Reading a nanobody interface on a Rhodobacterales DUF1330 protein

The target is a DUF1330 domain-containing protein from Rhodobacterales, possibly just one domain of the full protein. The site covers a helical stretch, the loop and strand that follow it, and the C-terminal tail. The binder is a 112-residue nanobody.

Target sequence: MSYTRMNYIEYASEEIADELEKAYTVNGPRNFPDALCLVFLRTGPTTASLTSVYPSKESYERATEQRKKSMKNHEGKIVSVRAEEGIASTFVIKQE

Starting nanobody: EVQLVESGGGLVQAGGSLRLSCVASGITSNLKYMAWYRQPPGNERDWVATIFRDVTAYADSVKGRFTVSRDNAKNTLYLQMNSLEPEDTATYYCWDWNRNIWGQGTLVTVSS

Folding the sequences together gives this model.
């Protein structure tokens, strides 16, 4: 079953949020090759919600070291992160 | 079945140019998020360049020298490599993120 992580992030400034939002288009898929879906949602001047969906909990767990590395690379730019994760009881997507 | 096949590698003198191609076969829709990686001898695979829609991005070591592009009509991804240096010697792979598939690679050797 698909496994989902949701991050709720506060950035140190609006400029930093803008910078990291723009970069995610390239860096998200590059850093997380096993993800089925990556969504960056800007929720405010300094806040965002990042959702990722993986084909299994095992594939999600294989990405753990990359998630840690990504957080370390943004040290000083991110004020806080709250994360939730679990089995996606429903994940249905239409092709655009 | 979808396959990626790289070509265009070879032996080139430092300062020279090569153009790599990656042809996607068995495809029923356009290529989306594609990237080039390279694996220097005895080392891990390194990211080189990404193309997604109209967005391109490059590793610092190749900026200004390499250009990624694609031809959707031919389902082909390109890497134009100029001002080649011996440090660019590697097997070059293309990668389709959406299908999570790799090509077999094409060897580029840059001699001094």
């Amino acid at each position: 079953m698909s496994y989902t992580r949701m991050n709720y992030i506060e950035y140190a400034s609006e400029e930093i949020a803008d910078e990291l939002e723009k970069a995610y288009t390239v860096n998200g898929p590059r850093n997380f090759p096993d993800a089925l879906c990556l969504v960056f949602l800007r929720t405010g001047p300094t806040t965002a919600s990042l959702t990722s969906v993986y084909p299994s909990k095992e594939s999600y767990e294989r990405a753990t070291e990359q998630r840690k590395k990504s957080m370390k690379n943004h040290e000083g730019k991110i004020v806080s992160v709250r994360a939730e994760e679990g089995i996606a009881s429903t994940f249905v997507i239409k092709q655009e | 079945e979808v396959q990626l096949v790289e070509s265009g590698g070879g032996l080139v003198q430092a300062g020279g140019s090569l153009r790599l191609s990656c042809v996607a076969s068995g495809i029923t829709s356009n290529l989306k998020y594609m990237a080039w990686y390279r694996q220097p001898p005895g080392n891990e695979r390194d990211w080189v360049a990404t193309i997604f829609r109209d967005v391109t991005a490059y590793a610092d070591s190749v900026k200004g020298r390499f250009t990624v592009s694609r031809d959707n009509a031919k389902n082909t991804l390109y890497l134009q490599m100029n001002s080649l240096e011996p440090e660019d010697t590697a097997t070059y792979y293309c990668w389709d993120w959406n299908r999570n598939i790799w090509g077999q690679g094409t060897l580029v050797t840059v001699s001094s």

Structures and effects on binding all come from computer prediction, with nothing measured. Numbering is sequential along each chain and follows no antibody scheme. Every change is in the binder, and each mutant is built on and compared with the baseline, meaning the best design so far.

Introducing p.Lys32Arg, p.Phe52Tyr and p.Asn100Arg together increases predicted affinity. In CDR1, Arg32 grazes target Glu96, where lysine had no steady contact. In CDR2, Tyr52 rests against target Thr25 as phenylalanine did. In CDR3, Arg100 trades a hydrogen bond to target Asp34 for light contact with Pro33 and Asp34, while binder Trp95 loses its packing against target Arg30 and Pro33. The arginines may suit the nearby acidic groups, but the contacts don't clearly explain the gain, and no single change can be credited. This becomes the baseline.

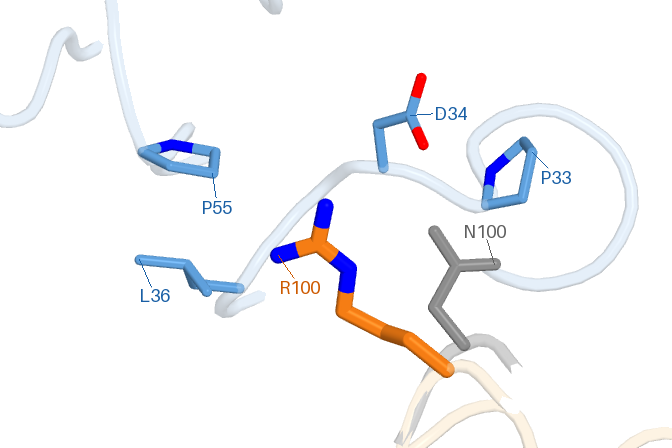
The p.Asn100Arg change near target Pro33, Asp34 and Leu36, with the old side chain gray, the new one orange and target residues blue. The close-ups each come from a single predicted structure, whose polar contacts are dashed; the text follows the consensus of the predictions, so the two can differ.

The p.Trp95Gly mutant looks like a far worse binder than the baseline in the prediction. This CDR3 tryptophan only brushes target Pro33, yet without it the model finds no convincing complex. The large ring may support the loop's shape, which a flexible glycine could not do.

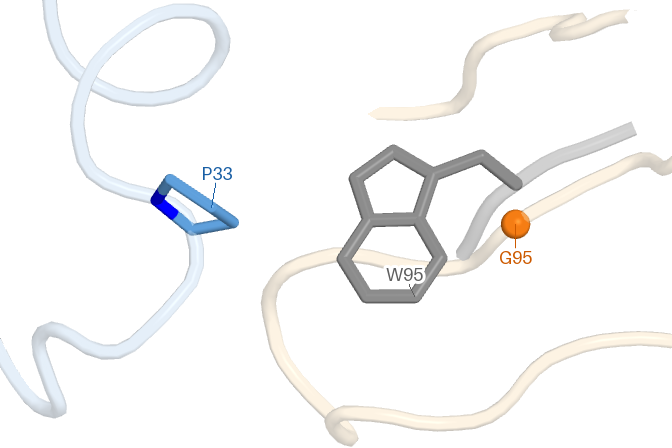
The p.Trp95Gly change beside target Pro33.

In the presence of p.Arg32Lys, p.Asp54Ser and p.Asn98Arg, predicted binding appears greatly diminished, with no reliable placement of the nanobody. Binder Arg32 had only a glancing contact with target Glu96, and neither Asp54 in CDR2 nor Asn98 in CDR3 had a steady one, so the contacts leave this drop unexplained.

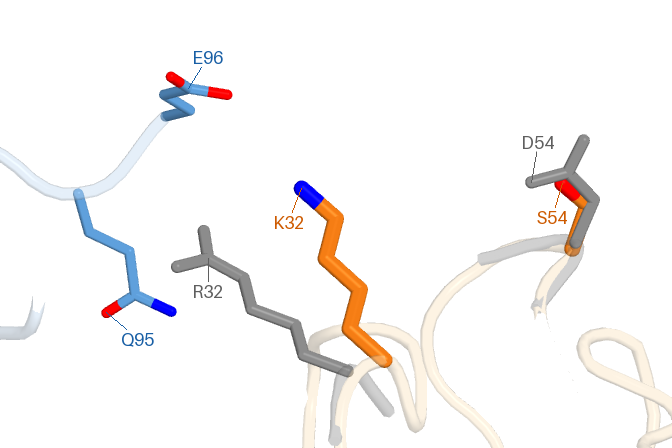
The p.Arg32Lys and p.Asp54Ser changes, overlaid on the baseline pose, with target Gln95 and Glu96.

Carrying p.Trp97Ile, the binder is predicted to be severely impaired, and its position becomes uncertain. In the baseline, this CDR3 tryptophan lies against target Pro29, Ala35 and Leu38 and hydrogen bonds to the backbone at Pro29 and Phe32. Isoleucine is hydrophobic too, but lacks both the broad ring and its NH donor, so greasiness alone seems insufficient.

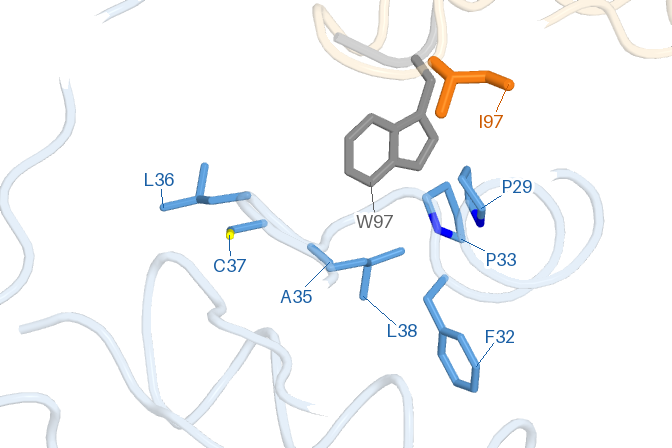
The p.Trp97Ile change, overlaid on the baseline pose, among target Pro29, Phe32, Ala35 and Leu38.

Introducing p.Ser29Arg, p.Arg32Thr and p.Val55Pro sharply decreases predicted affinity and leaves no trustworthy complex. Binder Ser29 in CDR1 had no steady contact, Arg32 grazed target Glu96, and Val55 in CDR2 lightly touched target Thr25 and Val26. Proline could distort CDR2, though any of the three might be responsible.

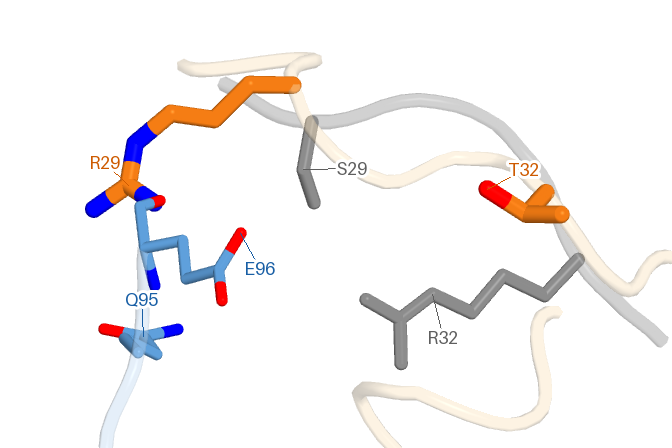
The p.Ser29Arg and p.Arg32Thr changes with target Gln95 and Glu96.

The p.Ala57Gly mutant looks like a better binder in the model. Alanine at this CDR2 position packed against target Val26, whereas glycine only skims it, and binder Val55 now settles against target Thr25. Removing a methyl group may let the loop sit more comfortably along the helix. This becomes the baseline.

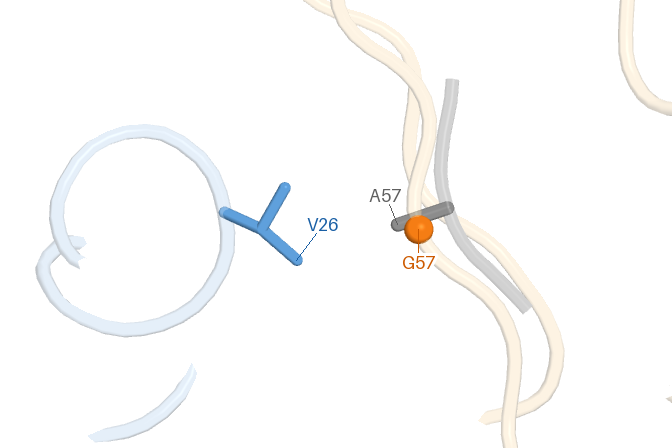
The p.Ala57Gly change beside target Val26.

In the presence of p.Tyr33Ile, modelled binding appears much diminished. The CDR1 tyrosine covered target Val26 and Pro29 and hydrogen bonded to the Val26 backbone. Isoleucine keeps only the Pro29 contact, probably because it is shorter and has no polar tip.

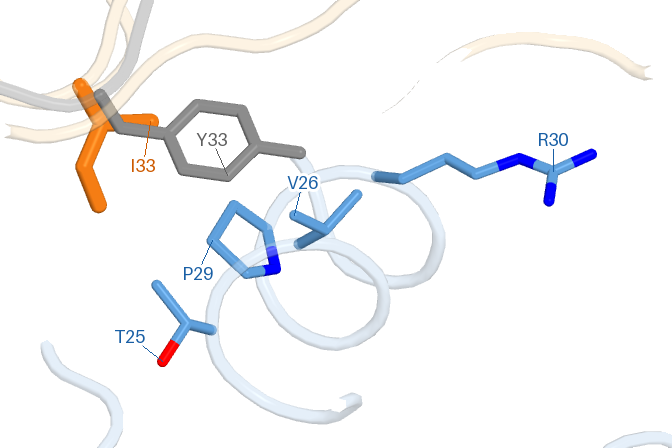
The p.Tyr33Ile change near target Thr25, Val26, Pro29 and Arg30.

Carrying p.Ser29Asn, p.Tyr33Trp and p.Gly57Tyr, the binder is expected to be badly impaired, and the model cannot place it with confidence. Binder Ser29 was just touching target Glu96, while Tyr33 and Gly57 both met target Val26. Tryptophan cannot reproduce tyrosine's hydroxyl geometry, and a ring at 57 could crowd the helix, but these effects cannot be separated.

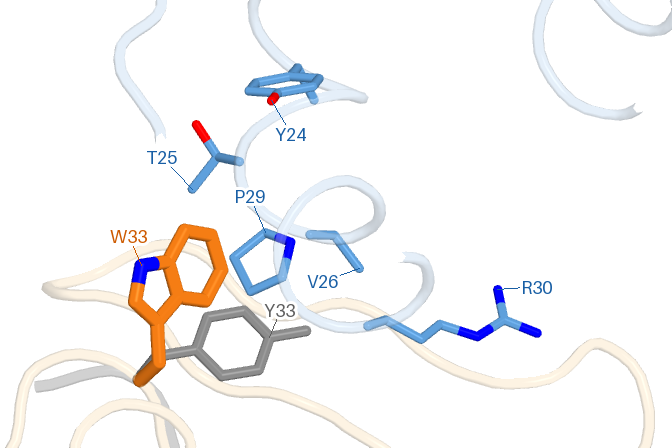
The p.Tyr33Trp change, overlaid on the baseline pose, near target Val26, Pro29 and Arg30.

Introducing p.Asn30Arg leaves predicted affinity about unchanged. This CDR1 position goes from no steady contact to a salt bridge with target Glu96. Meanwhile, binder Arg100 loses the packing on target Asp34 and the hydrogen bonds to the Asp34 and Ala35 backbone that it makes in the current baseline. Gain and loss may cancel, and the change is not kept.

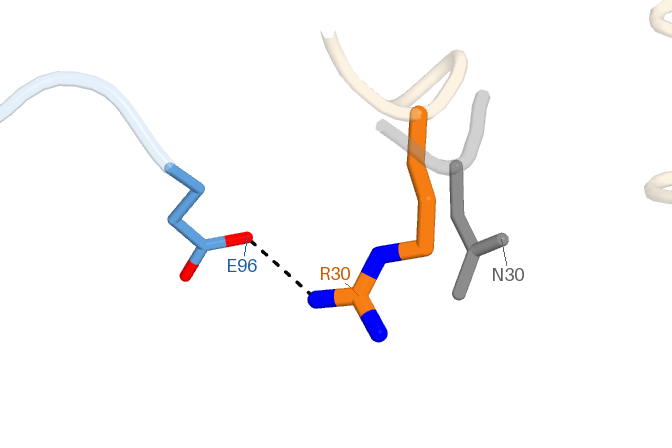
The p.Asn30Arg change with target Glu96.

The mutant with p.Arg32His, p.Tyr52His and p.Thr56Tyr looks like a far worse binder in the prediction, with no dependable pose. Binder Arg32 has no steady contact in this baseline, Tyr52 lies against target Thr25, and Thr56 in CDR2 brushes target Val26. Reshaping two positions facing the helix may spoil the fit, though no change is isolated.

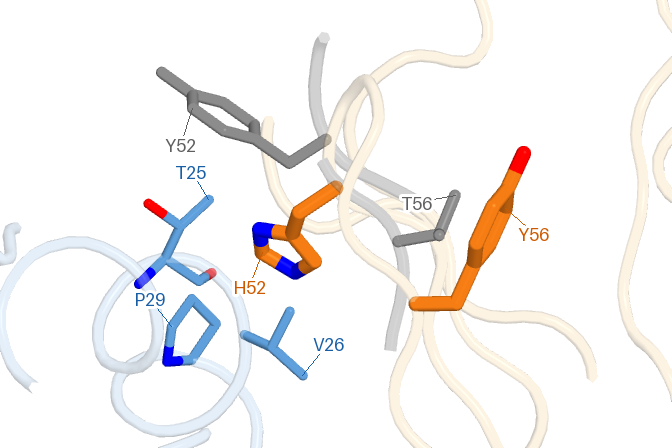
The p.Tyr52His and p.Thr56Tyr changes near target Thr25, Val26 and Pro29.

In the presence of p.Tyr33Phe, predicted binding appears greatly diminished, and no credible complex emerges. Phenylalanine retains the ring that covered target Val26 and Pro29 and lacks only the hydroxyl. Together with the isoleucine result, this suggests that the hydrogen bond to the target's Val26 backbone is central.

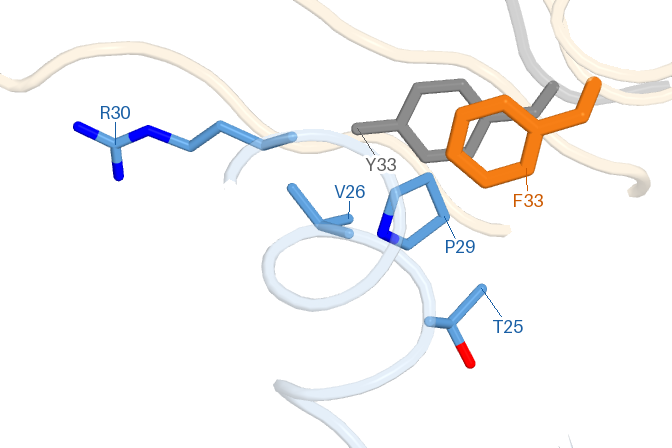
The p.Tyr33Phe change near target Val26, Pro29 and Arg30.

Carrying p.Thr50Ser, p.Tyr52His and p.Val55Asp, the binder is impaired in predicted binding. In CDR2, Ser50 barely reaches target Val26, which threonine packed against. His52 and Asp55 both keep contact with target Thr25, and Asp55 adds a salt bridge to target Lys22. Binder Arg100 loses its Asp34 packing and Ala35 backbone bond on the target. An exposed salt bridge, which competes with water, may not repay those losses.

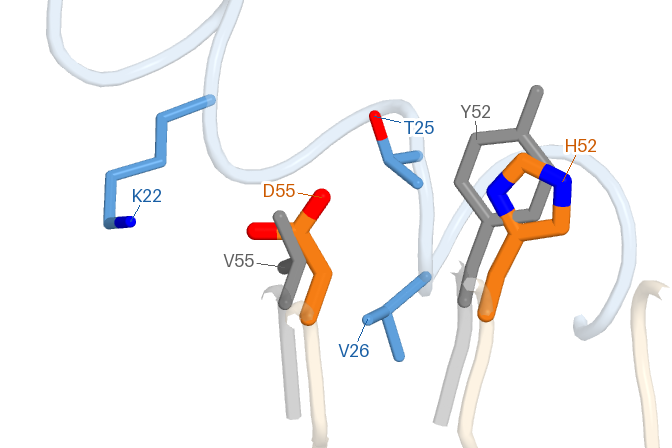
The p.Val55Asp and p.Tyr52His changes with target Lys22, Thr25 and Val26.

Introducing p.Arg53Gln increases predicted affinity. Neither side chain at this CDR2 position makes steady contact, but binder Val55 gains packing against target Lys22. The effect seems indirect: removing a positive charge might ease the loop's approach to that lysine. This becomes the baseline.

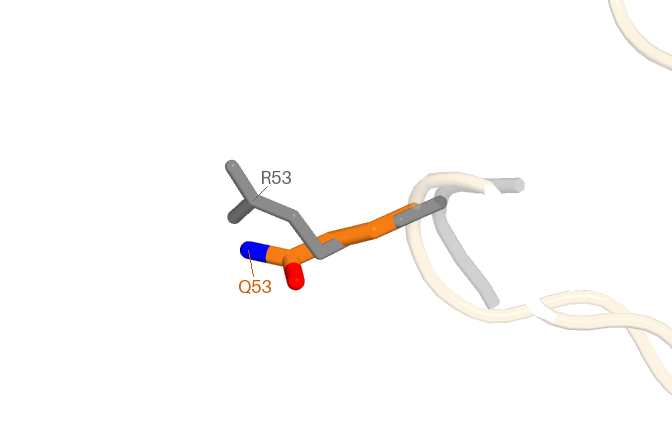
The p.Arg53Gln change, with no target residue close enough to be drawn.

The p.Val55Trp mutant looks like a far worse binder in the model, which no longer settles on a pose. The binder's valine fitted against target Lys22 and Thr25, and tryptophan is probably too bulky for that spot.

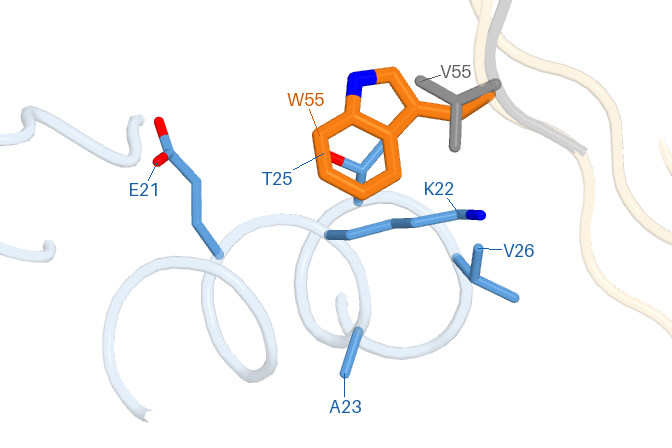
The p.Val55Trp change, overlaid on the baseline pose, near target Lys22, Thr25 and Val26.

In the presence of p.Arg32Lys, predicted binding appears essentially unaffected. Binder Arg32 forms a salt bridge with target Glu96 in this baseline, while lysine makes no steady contact, so the bridge seems dispensable. This also hints that the earlier triple mutant containing p.Arg32Lys suffered from its other changes, although its background differed. Arginine stays.

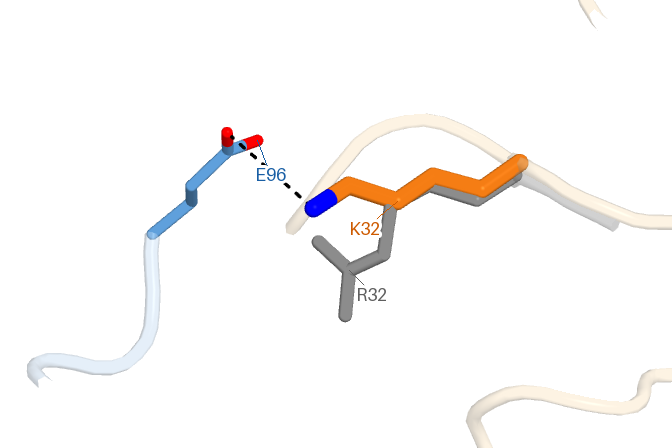
The p.Arg32Lys change with target Glu96.

Carrying p.Arg100Asn, the binder is about unchanged in predicted binding. Asparagine gives up arginine's packing on target Asp34 and its hydrogen bonds to the Asp34 and Ala35 backbone, and binder Arg32 loses its bridge to target Glu96. These contacts apparently add little, which cautions against blaming earlier outcomes on their loss. The baseline stays.

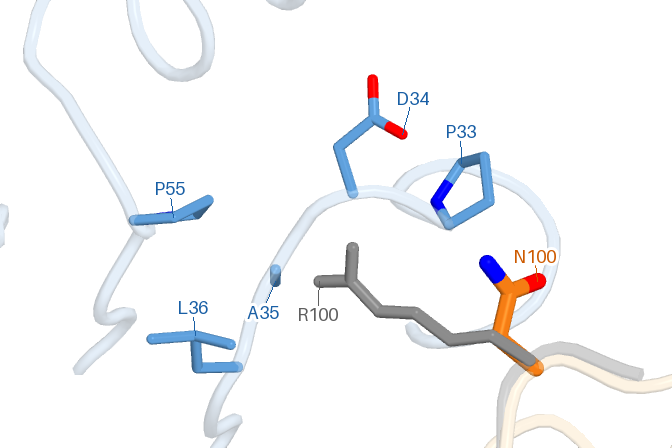
The p.Arg100Asn change near target Pro33, Asp34 and Ala35.

The best design overall carries p.Lys32Arg, p.Phe52Tyr, p.Arg53Gln, p.Ala57Gly and p.Asn100Arg. It is predicted to bind far better than the starting nanobody, with a confidently modelled interface.

Final nanobody: EVQLVESGGGLVQAGGSLRLSCVASGITSNLRYMAWYRQPPGNERDWVATIYQDVTGYADSVKGRFTVSRDNAKNTLYLQMNSLEPEDTATYYCWDWNRRIWGQGTLVTVSS

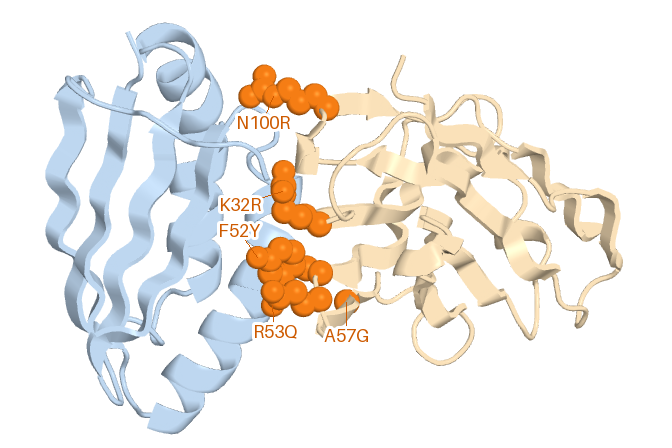
The whole final complex, with the target pale blue, the binder pale orange and side chains that differ from the start as orange spheres.

For this target, the predictions favor an aromatic core with hydrogen bonds to the target's backbone. Binder position 33 wants tyrosine, hydroxyl included, at target Val26 and Pro29. Position 97 wants tryptophan across target Pro29, Pro33, Ala35 and Leu38, and Trp95 is best kept, lying against target Arg30 and Pro33 in the final model. Framework Trp47 also covers target Val26 and Arg30, but is never varied.

Along the helix, the predictions favor a close fit from CDR2: compact valine at 55 against target Lys22 and Thr25, glycine over alanine at 57, and glutamine over arginine at 53. Binder Thr50 and Tyr52 complete that surface, though neither is tested alone. Avoid trimming the core aromatics or putting a bulky ring at 55, and expect little from salt bridges at the rim, which can come and go with no predicted benefit.